Scientist: The target is a RelE/ParE family toxin from a Rhizobium type II toxin-antitoxin system.

Target sequence: MIALEFDKRFRKAVIALDDESRRRAQKALKLFMENPRHPSLNFEVVLSSANYFTILVDRSRRILLEAIDVKIYRVFDIGSHDYIYRKYG

Starting nanobody, numbered sequentially: QVQLVESGGGLVQAGGSLRLSCAASGFTFSDYVMRWYRQAPGKEREWVAAIDSDDDDTYYADSVKGRFTISRDNAKNTVYLQMNSLKPEDTAVYYCNVLLVTRTTFGDDYWGQGTQVTVSA

Colleague: All structures and binding outcomes here come from computation, not measurement.

Scientist: What does D109T do in the binder's CDR3?

Colleague: It outperforms the start in silico and becomes the reference. D109 forms a salt bridge with target R22 but sits near the like-charged target D19. Threonine rests against R22 without that charge, so relief of repulsion may outweigh the lost bridge. Binder framework residues Y37 and W47 also gain contacts.

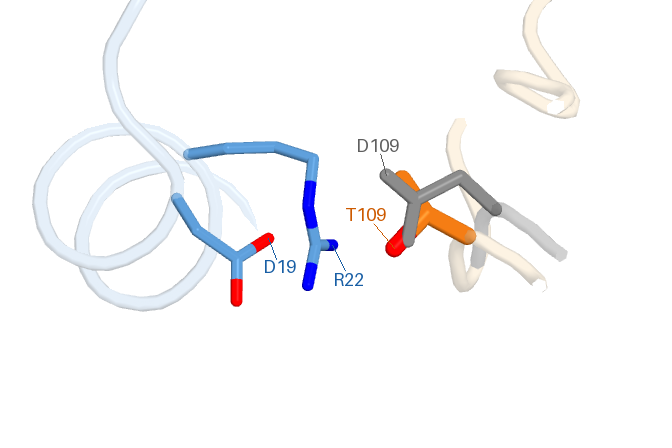
D109T beside target D19 and R22, with the old side chain gray, the new one orange and target residues blue. Only one of the repeated predictions is pictured each time, with dashes for its possible hydrogen bonds; the discussion ignores those that don't recur across predictions.

Scientist: And D52E/D57Y/Y59W in CDR2, with T104L in CDR3?

Colleague: That variant ranks far worse, with no reliable pose. In the reference, binder D57 pairs with target K12 and binder Y59 lies against target I15, while D52 and T104 only graze the toxin. All four side chains grow, so crowding is possible, but no single replacement can be blamed.

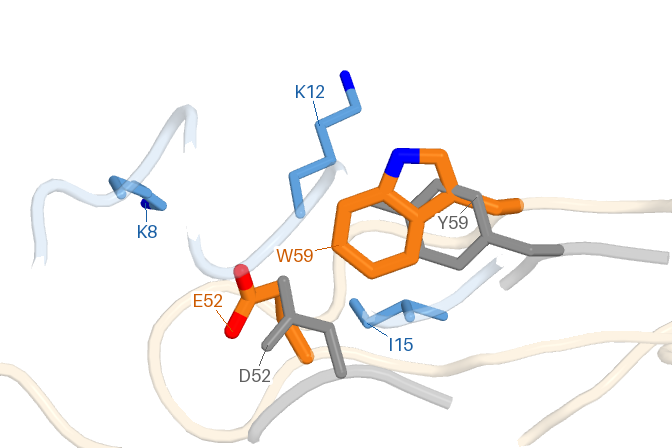
Y59W and D52E with target K8, K12 and I15.

Scientist: What about L99G in CDR3?

Colleague: The modelled interface deteriorates sharply, and the binder cannot be placed with confidence. Leucine sits against target V14, a hydrophobic contact that glycine has no side chain to make.

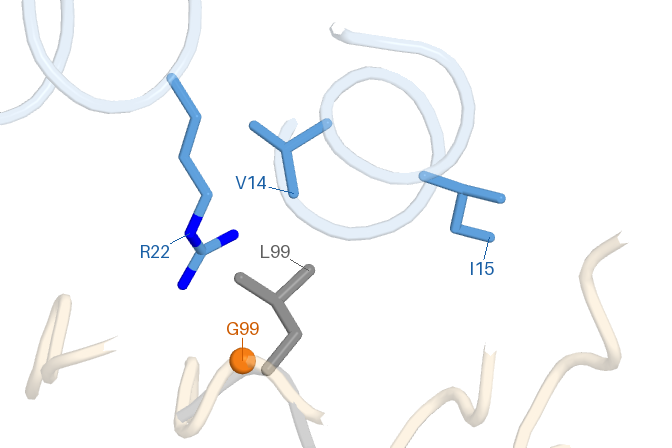
L99G with target V14, I15 and R22.

Scientist: And L99E?

Colleague: It also ranks far worse, without a dependable pose. Glutamate brings a charge next to the nonpolar target V14, where shedding its water is probably costly.

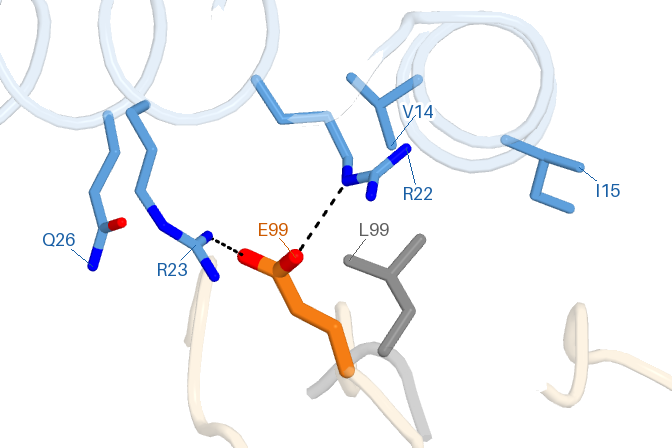
L99E with target V14, I15, R22, R23 and Q26.

Scientist: How does D57G fare in CDR2?

Colleague: It ranks about the same, so the reference stays. The salt bridge to target K12 disappears and glycine makes no lasting contact, which suggests that this pairing contributes little.

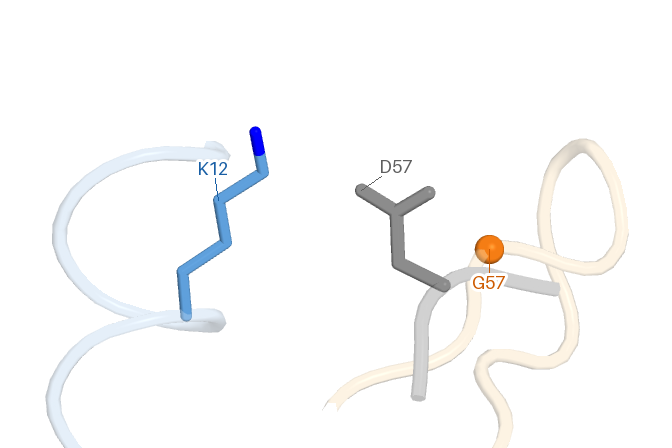
D57G with target K12.

Scientist: What happens with V101L in CDR3?

Colleague: It is predicted to bind more tightly and is carried forward. Valine touches target R11, whereas the longer leucine also reaches V14, plausibly covering more nonpolar surface. Other contacts shift too: binder D57 gains a bridge to target K8, and binder R103 loses one to target E5.

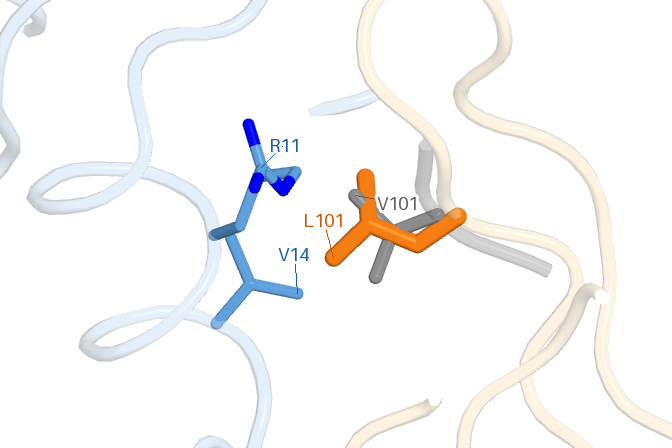
V101L with target R11 and V14.

Scientist: Staying in CDR3, what about F106N?

Colleague: It underperforms heavily in silico, yielding no trustworthy pose. The phenylalanine nestles among target F6, F10, V14, R22, A25, Q26 and L29. A small, polar asparagine seems poorly suited to that largely hydrophobic pocket.

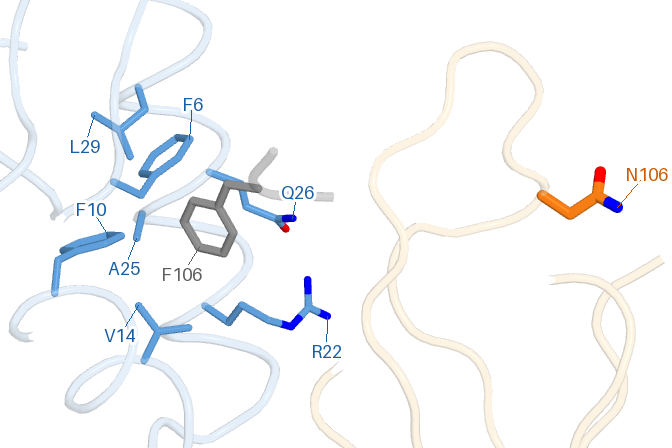
F106N laid onto the reference pose, with target F6, F10, V14, R22, A25, Q26 and L29.

Scientist: Suppose D57T in CDR2 joins L101I/T105S/D108E in CDR3?

Colleague: The variant ranks far worse, and its placement is uncertain. In the reference, binder D57 and D108 bridge to target K8 and R22 respectively, L101 covers target R11 and V14, and T105 brushes target F6. The CDR3 replacements look conservative, but their effects cannot be separated here.

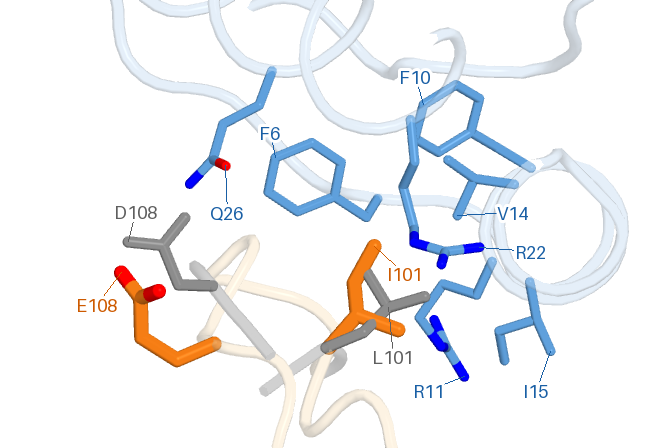
L101I and D108E with target F6, F10, R11, V14, I15, R22 and Q26.

Scientist: What does Y59N do in CDR2?

Colleague: It is predicted to bind more weakly. Tyrosine lies across target K12 and I15, while asparagine only skims I15. Binder D57 regains its bridge to K12, apparently too little to replace the ring's packing.

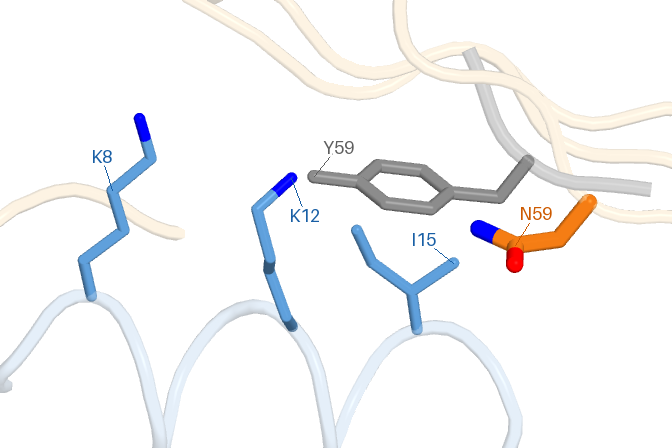
Y59N with target K8, K12 and I15.

Scientist: And F106L?

Colleague: The modelled interface improves, making this the reference. Leucine keeps target F6, V14, A25, Q26 and L29 but gives up F10 and R22. Elsewhere, binder D52 gains a bridge to target R11, while binder D54 and D108 lose theirs. Unlike asparagine, leucine keeps the pocket's occupant hydrophobic, though the contacts don't clearly explain its advantage over phenylalanine.

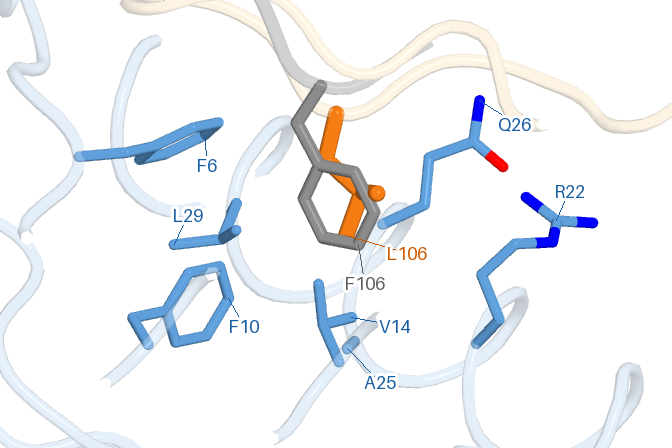
F106L with target F6, F10, V14, R22, A25, Q26 and L29.

Scientist: How about R35G/A50I/G107S/T109K, spanning all three CDRs?

Colleague: That ranks far worse, with no convincing pose. In the reference, binder R35 hydrogen-bonds to the backbone of target I15, and A50 lightly touches that residue. Binder G107 and T109 hydrogen-bond to target R22 and D19 respectively. Losing the arginine or putting lysine near R22 could hurt, but neither is isolated here.

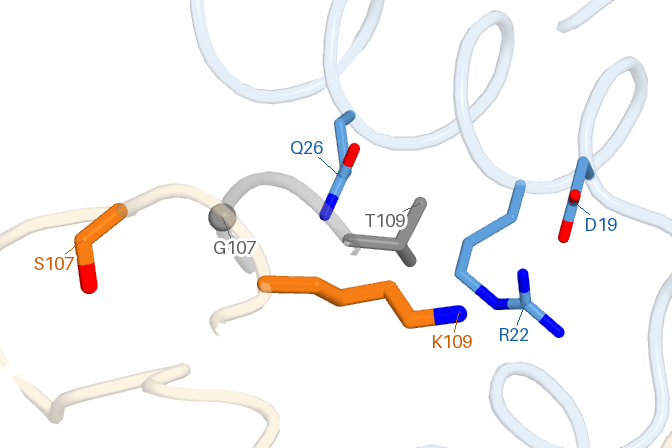
T109K and G107S with target D19, R22 and Q26.

Scientist: What about T105S alone?

Colleague: It underperforms by a wide margin in silico, and no reliable pose emerges. Threonine only brushes target F6, so the contacts don't explain why removing one methyl group matters so much.

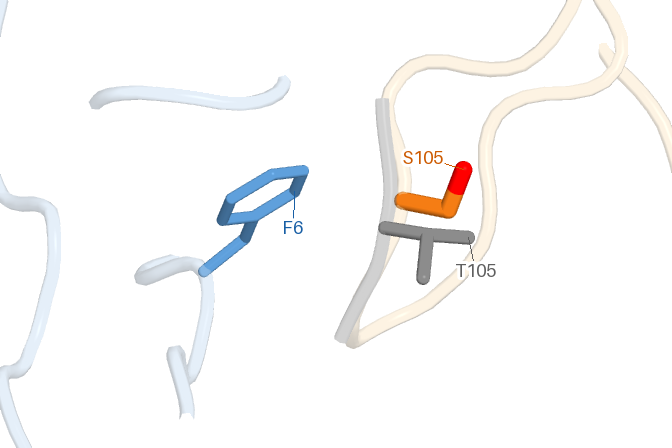
T105S with target F6.

Scientist: And L99F/L101V/L106F/T109E, all in CDR3?

Colleague: The modelled interface deteriorates greatly. Binder F99 adds target V14 to that position's contacts with I15 and R22, and F106 regains target F10 and R22. However, V101 loses target F6 and I15, and E109 bridges to R22 while placing a negative charge near target D19 again. Those drawbacks may outweigh the added packing, though the cause isn't isolated.

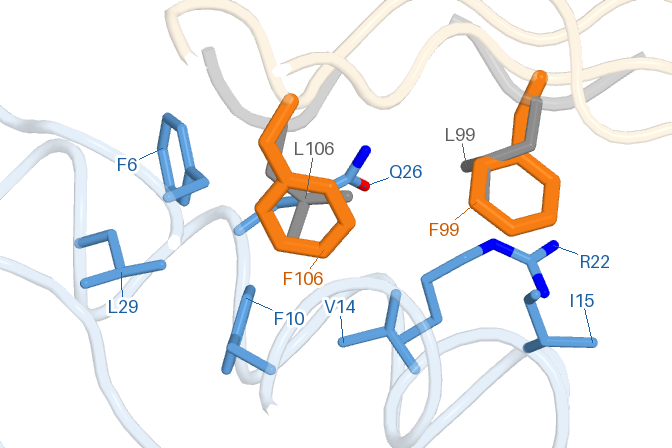
L106F and L99F with target F6, F10, V14, I15, R22, Q26 and L29.

Scientist: How does L99E do on the current reference?

Colleague: Again it ranks far worse, without a credible pose. Leucine now lies against target I15 and R22. Glutamate could in principle pair with that arginine, but the position seems to need nonpolar packing.

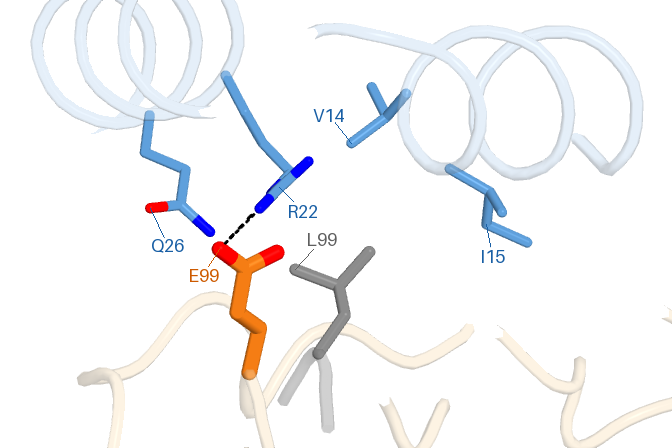
L99E with target V14, I15, R22 and Q26.

Scientist: Next door, what about L100I?

Colleague: It is predicted to bind far more weakly, and its pose is unresolved. Binder L100 has no persistent target contact, so the interface offers no explanation. Branching closer to the backbone might disturb the shape of CDR3.

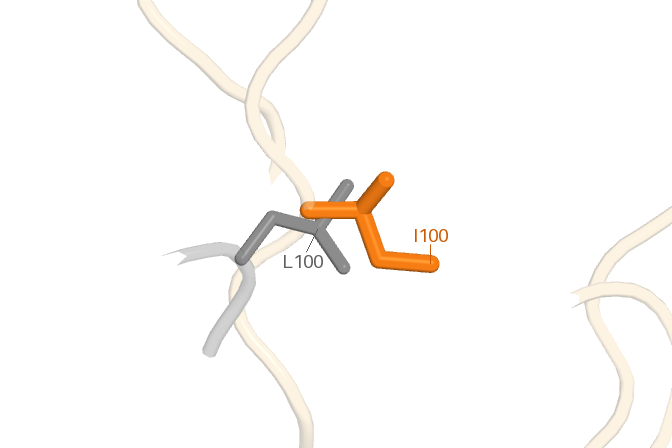
L100I laid onto the reference pose, with no target residue near enough to draw.

Scientist: And T105K?

Colleague: Its ranking is essentially unchanged, and the reference stays. Lysine grazes target F6 just as threonine does. Since this position accepts a long, charged side chain, the serine result remains puzzling.

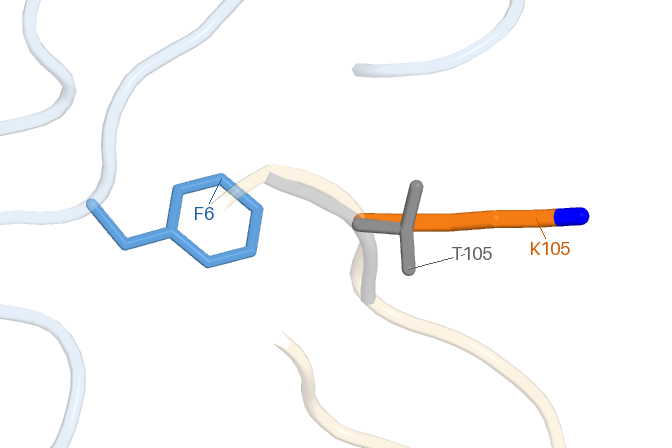
T105K with target F6.

Scientist: What does Y59W do by itself?

Colleague: It ranks far worse, leaving the pose in doubt. Tyrosine's place against target K12 and I15 may not accommodate the larger ring. With asparagine also underperforming, size and shape both appear to matter.

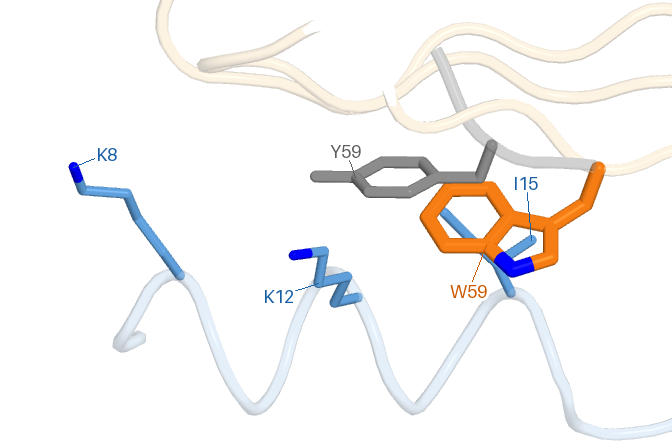
Y59W with target K8, K12 and I15.

Scientist: What about F29V/S53G/D54E/L106F, across the three CDRs?

Colleague: This variant outperforms the reference in silico and replaces it. Binder F106 regains target F10 and R22, plus a backbone hydrogen bond to Q26. E54 rests against target R11, which D54 and S53 only skimmed, while V29 and G53 make no lasting contact. Binder D55 gains a bridge to R11, and W47 and A50 take over from D52 and L99 against target I15. No replacement earns the credit alone, especially as leucine ranks better at 106 in the earlier background.

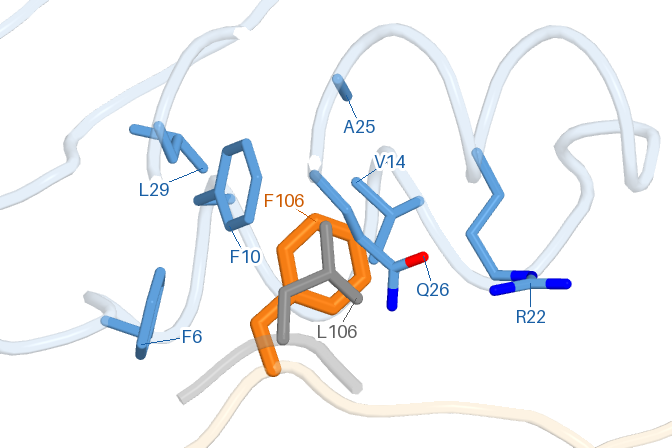
L106F with target F6, F10, V14, R22, A25, Q26 and L29.

Scientist: And T109K alone?

Colleague: The modelled interface deteriorates severely. Threonine lies against target R22 and hydrogen-bonds to it, whereas lysine holds no contact, perhaps because the positive charges repel. The pose shifts, and despite new contacts to target K8 and R22, binder R35, W47 and D55 lose interactions with target I15, A16 and R11.

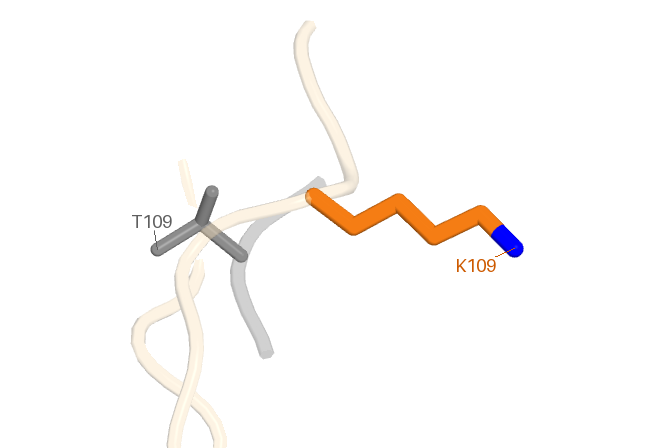
T109K with the old binder laid onto the new pose, and no target residue near enough to draw.

Scientist: Which design comes out best overall?

Colleague: The one carrying F29V/S53G/D54E/V101L/D109T, with phenylalanine restored at 106. It ranks far better than the start, and its interface is predicted with confidence.

Its sequence is: QVQLVESGGGLVQAGGSLRLSCAASGFTVSDYVMRWYRQAPGKEREWVAAIDGEDDDTYYADSVKGRFTISRDNAKNTVYLQMNSLKPEDTAVYYCNVLLLTRTTFGDTYWGQGTQVTVSA

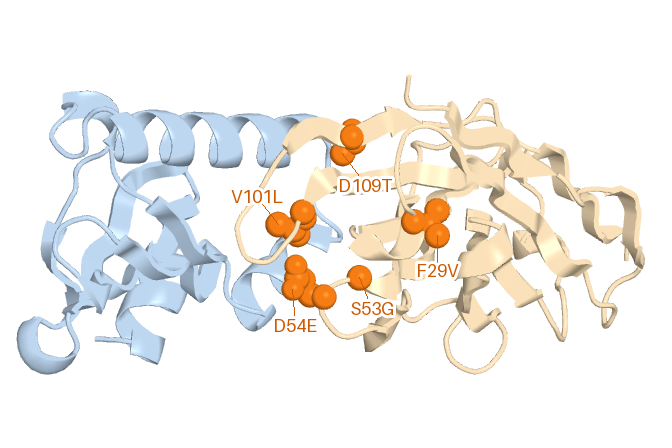
The whole final complex, with the target pale blue, the binder pale orange and side chains that differ from the start as orange spheres.

Scientist: So what does this target want from a binder?

Colleague: The predictions favor hydrophobic packing along its helices. Binder position 106 needs phenylalanine or leucine for the pocket around target F6, V14, A25 and L29. Leucine suits 101, against target R11, and tyrosine suits 59, against K12 and I15. Binder V33, R35, W47 and A50 also surround I15, while R103 and G107 make backbone hydrogen bonds to target F6 and Q26. Acidic CDR2 residues complement target K8 and R11, although D57 looks dispensable when tested alone. Near target D19 and R22, neutral threonine is preferred at 109.

The models argue against either charge at 109, asparagine at 106, asparagine or tryptophan at 59, and glycine or glutamate in place of L99. They also disfavor L100I and T105S, so even conservative replacements with little target contact deserve caution in this CDR3.